Reshaping a minibinder against a bacterial cupin protein

The starting design is a helical minibinder of 73 residues that lays its second and third helices across the strands and neighboring loops of a bacterial cupin domain-containing protein. Every structure here is predicted, and every binding outcome is computed from those structures rather than measured.

Target sequence: MAESAEERTLGQVGHRILFENDRVRIWQMCLEPGESSDFHEHTLDYVMCFVEGESIDADFDNGKSIRIPVEPGTAMFVPAGNREVAVNRSNVRFREILIELKES

Starting binder sequence: NEEEEELEKAYKKIKKLLEKGKDQEAFEEAVDFAKKNPGSLAAQILFQDVINAIQSGDPESFFYSDYYELFNQ

Backbone model:
């Protein structure tokens, strides 16, 4: 029995693994307008490196949402702990490189 | 010092925004603080405090503490 009243199925924090070793795991995520990621939990601190897009929304498990402004060529550090769906509610394709940081 | 004064002002402003349900504006203030203070531990803590408050739906979970003073003593 994997299902419970409080448990949502967790998926991946990104779409494709680009690189992984014992220190980092690097993903690519690409969301066309209107597309969403899996519901996922960030169990590692991570860096989002924005490649293209105008914004990306984080829909949290409690139904609240924030809109993260995207500036291609910039990056954002985020501590572990968040559970969310990434949703592209803009009219521009969103692409990021996401770098998960493993403890040594 | 100047960063400590700016941090306290940021917490107060963000707390008021969260109490008014202005989550997006609160988030953007934390992002702006982090941009002005690259590499700051306090900026990282502020950022996570805002995200936690939004995710919990409880602005009372967001408050300034003397944590910053402990790390700067």
């Amino acid at each position: 029995m994997a299902e419970s009243a409080e448990e949502r199925t967790l998926g991946q924090v990104g779409h494709r693994i680009l690189f992984e070793n014992d220190r980092v795991r690097i993903w690519q995520m690409c969301l066309e307008p209107g597309e969403s990621s899996d519901f996922h939990e960030h169990t590692l601190d991570y860096v989002m490196c924005f490649v293209e897009g105008e914004s990306i929304d984080a829909d949290f498990d409690n139904g609240k949402s924030i809109r993260i402004p995207v500036e291609p060529g910039t990056a954002m550090f985020v501590p572990a702990g968040n559970r969310e769906v990434a949703v592209n509610r803009s009219n521009v394709r969103f692409r990021e490189i996401l770098i998960e940081l493993k403890e040594s | 010092n100047e960063e400590e004064e700016e941090l306290e002002k940021a917490y107060k402003k963000i707390k008021k925004l969260l109490e008014k349900g202005k989550d997006q504006e609160a988030f953007e203030e934390a992002v702006d603080f982090a941009k002005k203070n690259p590499g700051s531990l306090a900026a990282q803590i502020l950022f996570q405090d805002v995200i936690n408050a939004i995710q919990s739906g409880d602005p009372e979970s967001f408050f300034y503490s003397d944590y910053y003073e402990l790390f700067n003593q």

On the binder's second helix, Asp23 and Lys35 form salt bridges with target Lys64 and Glu71, Gln24 hydrogen-bonds to the backbone of target Arg67, and Phe27 covers target Ile66 and Ile68. On its third helix, Gln44 and Gln48 meet target Phe77 and Pro79, while Ile51, Ile54 and Gln55 gather around target Phe60. Each trial makes replacements in the working design, the best binder so far, and is compared with it.

The first trial changes Asp23 to Glu, Gln48 to Leu and Ile51 to Val, which lowers predicted affinity. Glu23 keeps the salt bridge and Val51 still touches target Phe60. Leu48 stays against target Pro79 but cannot hydrogen-bond to target Asn82, and binder Gln55 loses its hydrogen bonds to target Asn82 and Arg83. The thinner polar network may be responsible, though no replacement is isolated.

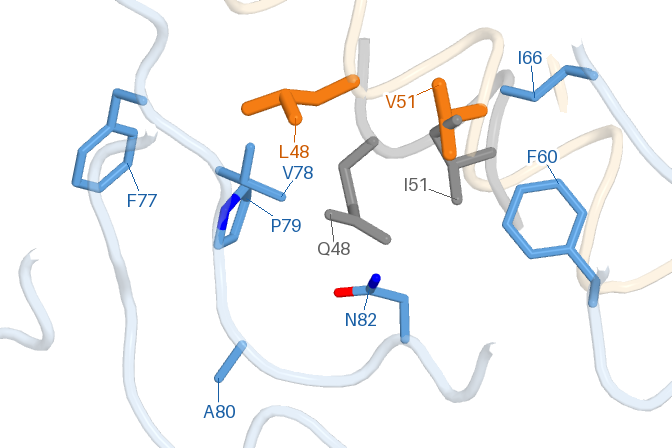
Gln48 to Leu and Ile51 to Val near target Phe60, Pro79 and Asn82, with old side chains gray, new ones orange and target residues blue. Here and below, any dashes link polar atoms that lie close in one sampled model; the text counts only contacts that most of the models share.

Under Gln24 to Lys, predicted binding is far worse. The glutamine lies against target Arg67 and hydrogen-bonds to its backbone. Lysine brings a positive charge near that arginine, which may be unfavorable, but the variant cannot be placed reliably enough to tell.

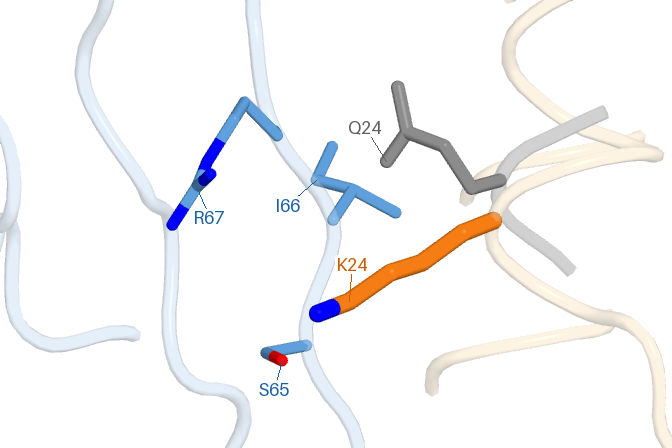
Gln24 to Lys beside target Ser65, Ile66 and Arg67.

For this binder, Ile54 to Gln is predicted to hinder binding. Isoleucine nestles among target Phe60, Ile66 and Lys64. The variant's placement is uncertain, but a polar amide is plausibly a poor match for this largely hydrocarbon surface.

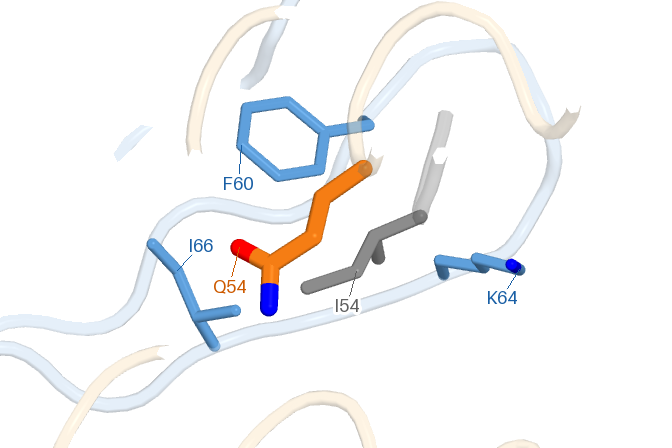
Ile54 to Gln among target Phe60, Lys64 and Ile66.

Gln44 to Ala with Gln55 to Met: essentially no change in predicted binding. Ala44 retains contact with target Phe77 and adds Pro79. Met55 still rests on target Phe60 and Asn82 but gives up glutamine's side-chain hydrogen bonds, while binder Gln48 gains one to the backbone of target Ala80. Gains and losses may cancel, and the starting sequence remains the working design.

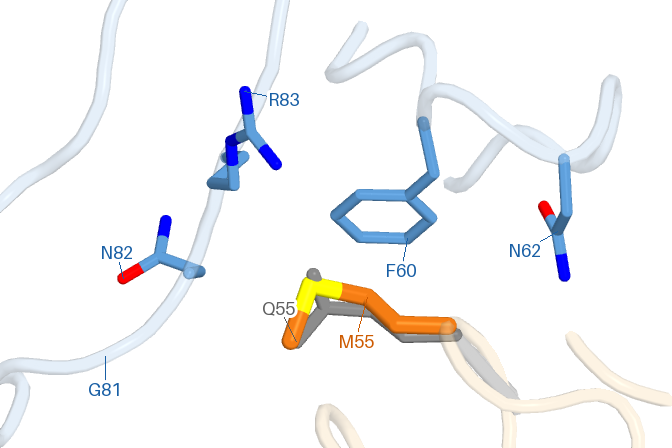
Gln55 to Met near target Phe60, Asn62, Asn82 and Arg83.

Introducing Gln48 to Lys raises the binder's predicted affinity. Lysine keeps the contact with target Pro79 but drops the hydrogen bond to Asn82. Binder Gln55 also shifts, exchanging its hydrogen bond to target Asn82 for one to the backbone of Gly81. This rearrangement may suit the target loop better, though the contacts do not settle the cause. Lys48 is carried forward.

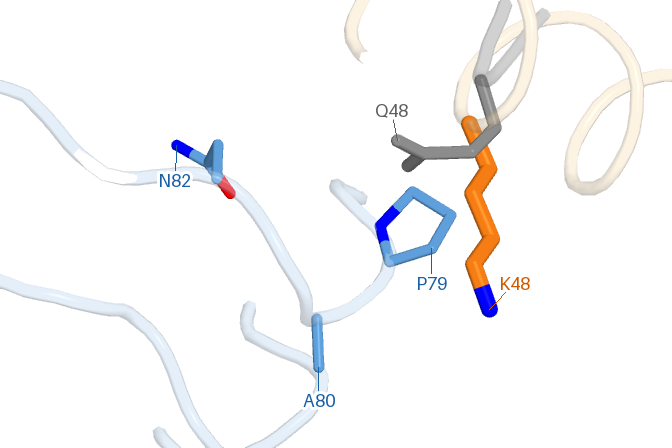
Gln48 to Lys beside target Pro79, Ala80 and Asn82.

With Gln24 to Tyr, Phe47 to Met and Lys48 to Leu, modelled binding is worse. Tyr24 trades the backbone hydrogen bond at target Arg67 for a bond to Asp57, and Leu48 remains on target Pro79. Met47, on the third helix, loses the phenylalanine's hold on target Met76, Val78 and Pro79. Despite gains elsewhere, binder Gln44 and Ile51 leave target Phe77 and Phe60, suggesting a less well seated helix.

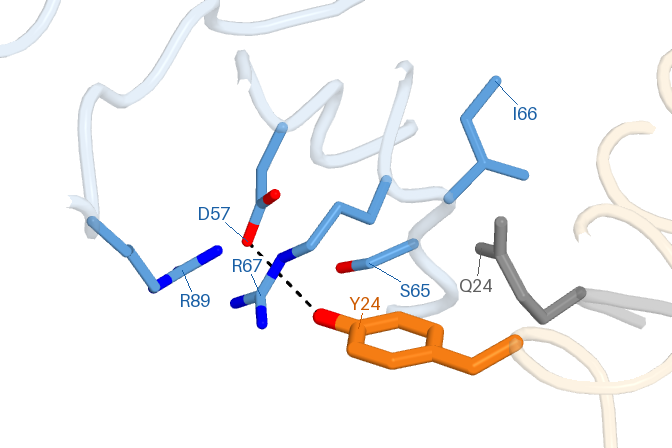
Gln24 to Tyr near target Asp57, Ser65, Ile66 and Arg67.

Together, Phe27 to Arg, Ile51 to Tyr and Ile54 to Phe greatly hinder predicted binding. The original residues cover the nonpolar patch of target Phe60, Ile66 and Ile68. No dependable arrangement emerges for the variant, so a buried charge and crowding by the new rings are only possible explanations.

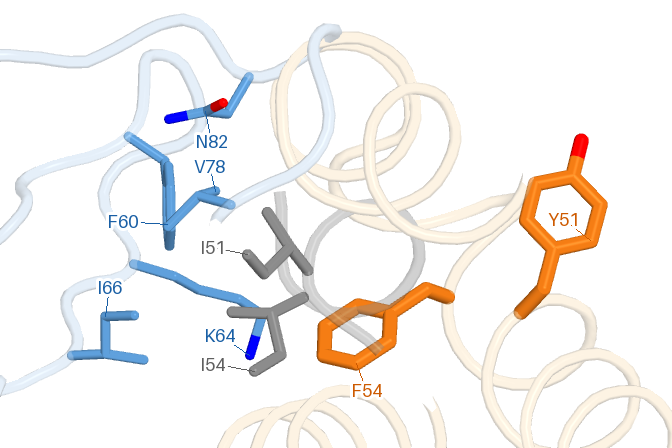
Ile54 to Phe and Ile51 to Tyr, laid onto the earlier design's pose, near target Phe60, Lys64 and Ile66.

Gln44 to Pro: a far worse binder in the prediction. Glutamine leans on target Phe77, and the variant's contacts are unresolved. Since alanine is tolerated here alongside Met55, the likelier problem is proline itself, which restricts the backbone, lacks an amide hydrogen and may distort the third helix.

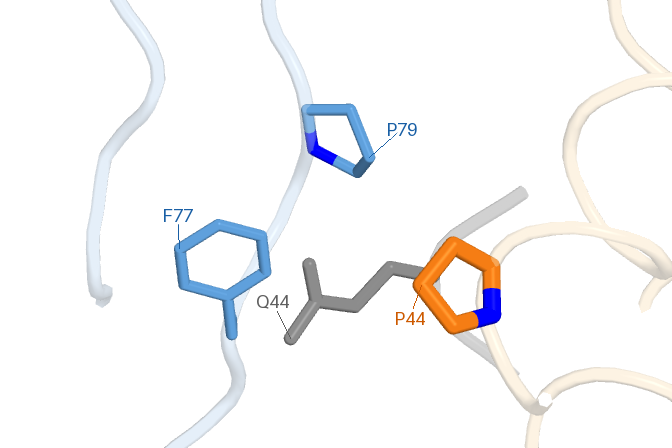
Gln44 to Pro, laid onto the earlier design's pose, beside target Phe77 and Pro79.

Introducing Phe27 to Gly, Lys48 to Ser and Ile51 to Val sharply lowers computed affinity. Each shortens a side chain that touches the target, at Ile66 and Ile68, Pro79 and Phe60 respectively, and glycine also tends to loosen helices. Lost packing is a reasonable inference, although the modelled complex is too uncertain to confirm it.

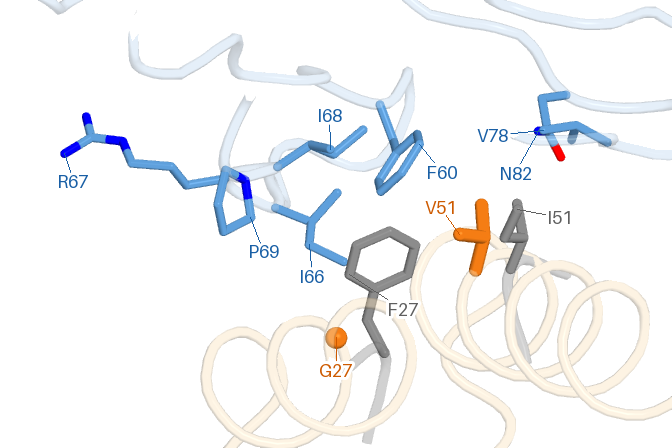
Ile51 to Val and Phe27 to Gly near target Phe60, Ile66 and Ile68.

Under Ile51 to Phe, Ile54 to Tyr and Gln55 to Trp, binding is expected to be far worse. All three original residues touch target Phe60, and Gln55 also hydrogen-bonds to the backbone of target Gly81 and Arg83. The variant finds no convincing fit, perhaps because so many large rings cannot share this space.

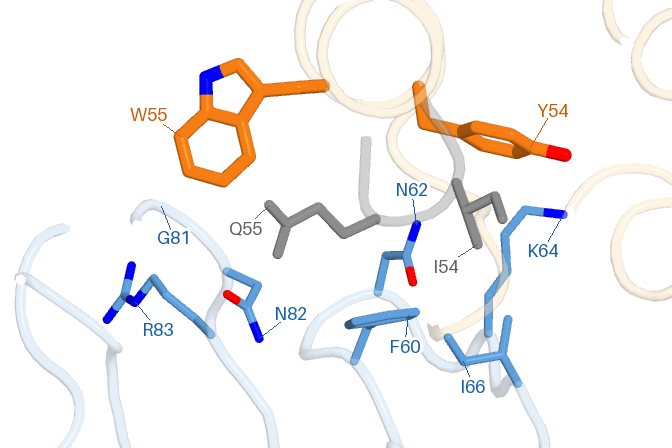
Gln55 to Trp and Ile54 to Tyr, laid onto the earlier design's pose, near target Phe60, Asn62 and Asn82.

Combining Gln24 to Met, Lys48 to Arg and Ile51 to Ala severely hinders modelled binding. Methionine cannot reproduce glutamine's hydrogen bond to target Arg67, and alanine has little reach toward target Phe60. Either loss could matter, as could arginine's bulk at target Pro79, but the new contacts cannot be read reliably.

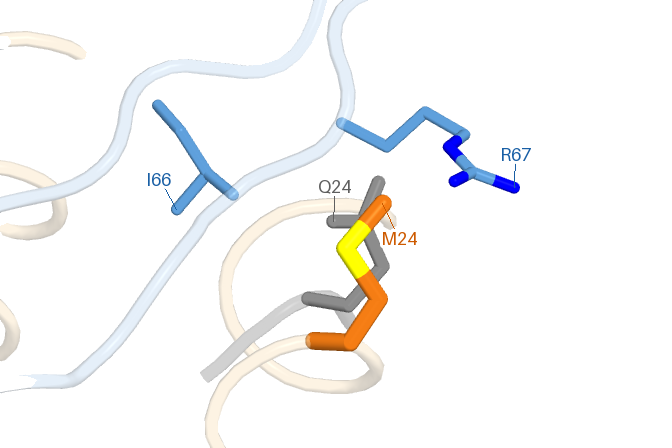
Gln24 to Met beside target Ile66 and Arg67.

Ile54 to Val with Gly57 to Ala: a worse binder by prediction. Val54 keeps target Phe60 and Lys64, along with the backbone hydrogen bond to Asn62, but no longer reaches Ile66. Binder loop position 57 only grazes target Asn62 and Lys64 either way. The shorter reach of valine seems the likelier cause, though alanine could also strain the loop.

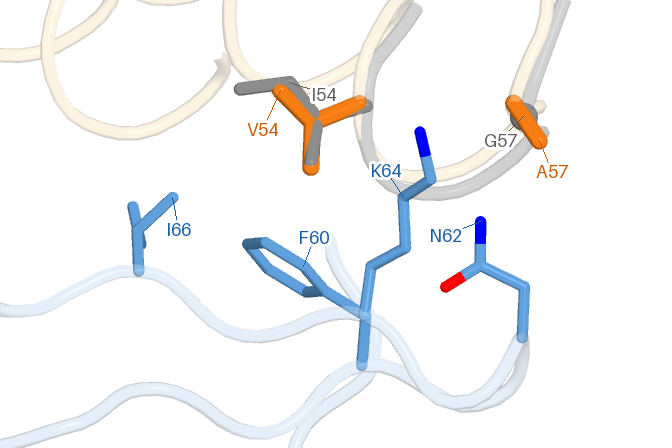
Ile54 to Val and Gly57 to Ala near target Phe60, Asn62, Lys64 and Ile66.

Introducing Lys48 to Ile, Ile51 to Phe and Ile54 to Trp greatly lowers predicted affinity. The working design's fit at target Pro79 and Phe60 gives way to an ill-defined complex. As in the other trials with aromatic residues at both 51 and 54, crowding is a plausible reason.

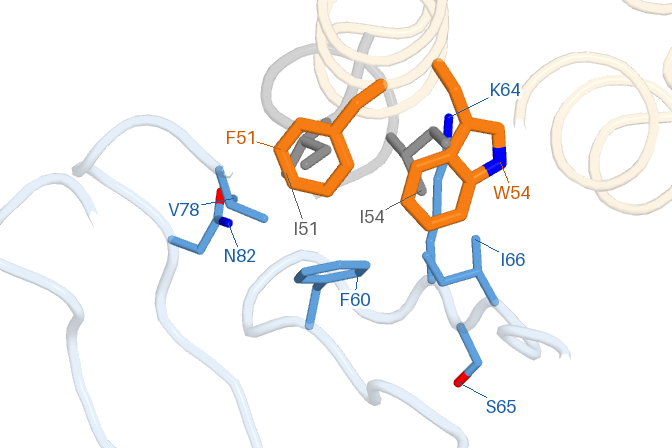
Ile54 to Trp and Ile51 to Phe, laid onto the earlier design's pose, near target Phe60, Lys64 and Ile66.

Under Ala34 to Gln and Phe47 to Leu, predicted binding is better. Alanine makes no lasting contact from the second helix, whereas Gln34 reaches the backbone of target Phe77 with a hydrogen bond. Leu47 keeps target Pro79 but releases Met76 and Val78, and binder Phe27 now touches that methionine. The new bond, the repacking or both may help, and both replacements join the working design.

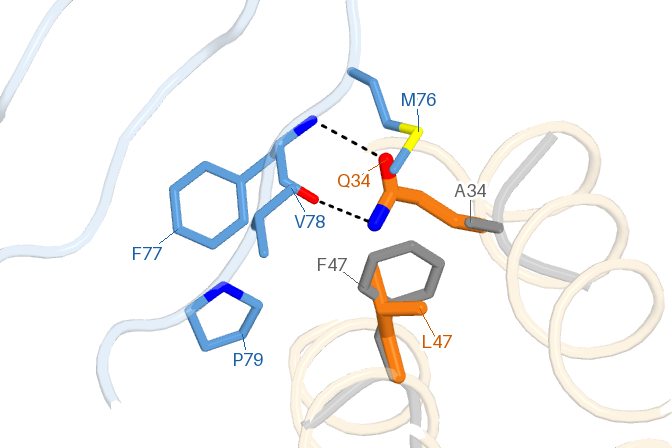
Phe47 to Leu and Ala34 to Gln along target Met76, Phe77, Val78 and Pro79.

For this binder, Gln34 to Gly, Asn52 to Asp and Glu69 to Asn are together predicted to be roughly binding-neutral. Gly34 loses the bond to target Phe77, Asp52 loses a faint contact with target Gly81, and binder Val31 leaves target Met76. Binder position 69, on the fourth helix, stays unengaged. The contacts do not explain this tolerance, which suggests the Gln34 bond is dispensable. The working design is unchanged.

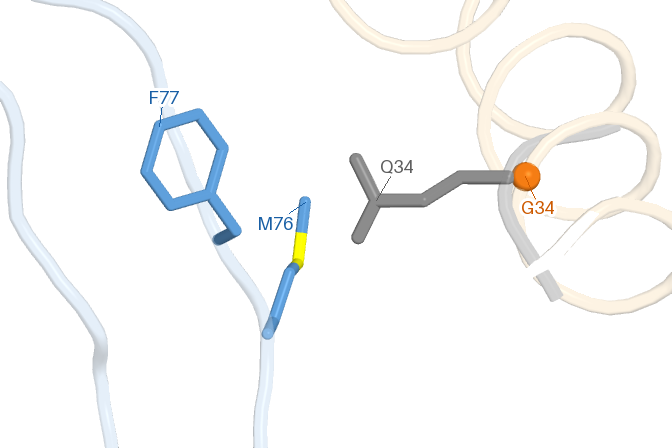
Gln34 to Gly beside target Met76 and Phe77.

Val31 to Ala, Asp49 to Gly and Phe63 to Asp: a better binder as computed. Ala31, on the second helix, only brushes target Met76, where valine sits firmly. Binder positions 49, in the third helix, and 63, in a loop, have no persistent target contact before or after. However, Gln34 now rests against target Phe77 and Leu47 against target Val78, so the benefit may come from neighbors settling differently. All three replacements are kept, with none credited alone.

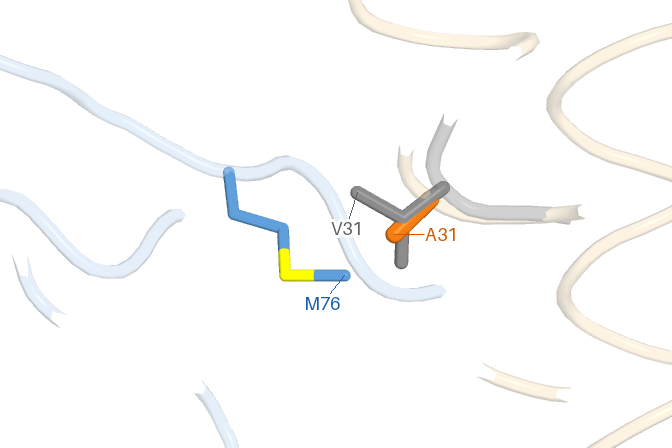
Val31 to Ala beside target Met76.

This working design is the overall best and is predicted to bind far better than the start. It carries Val31 to Ala, Ala34 to Gln, Phe47 to Leu, Gln48 to Lys, Asp49 to Gly and Phe63 to Asp, and its interface is modelled with confidence.

Final binder sequence: NEEEEELEKAYKKIKKLLEKGKDQEAFEEAADFQKKNPGSLAAQILLKGVINAIQSGDPESFDYSDYYELFNQ

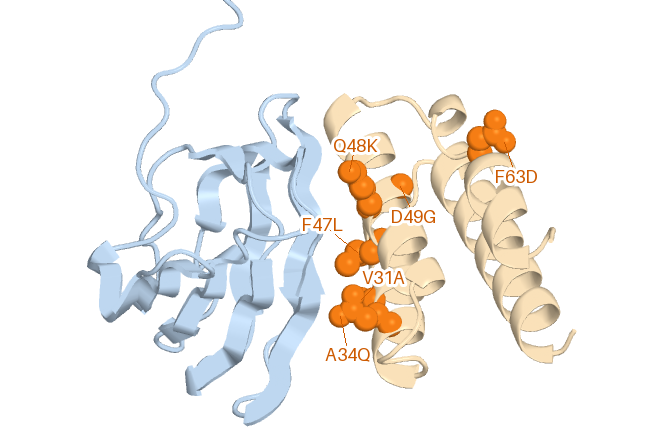
The whole final complex, with the target pale blue, the binder pale orange and side chains that differ from the start as orange spheres.

For this target, the predictions favor a closely fitted nonpolar center: binder Ile51 and Ile54 on target Phe60, with Ile54 also reaching target Ile66, and binder Phe27 across target Ile66, Ile68 and Met76. They prefer lysine to glutamine at binder position 48, against target Pro79, the only gain traced to a single replacement. Leu47, Gln34 and a small Ala31 suit the target strand from Met76 to Val78, though only combined replacements support them.

Around that center, the predictions favor keeping binder Gln24 bonded to the backbone of target Arg67. The best design also retains the salt bridges from binder Asp23 and Lys35, whose importance is not tested separately, while positions 44 and 55 accept alanine and methionine together in place of glutamine. The predictions disfavor lysine at 24, proline at 44 and glutamine at 54, along with combinations that put aromatic rings at both 51 and 54 or pare down the side chains covering target Phe60, Ile66 and Ile68.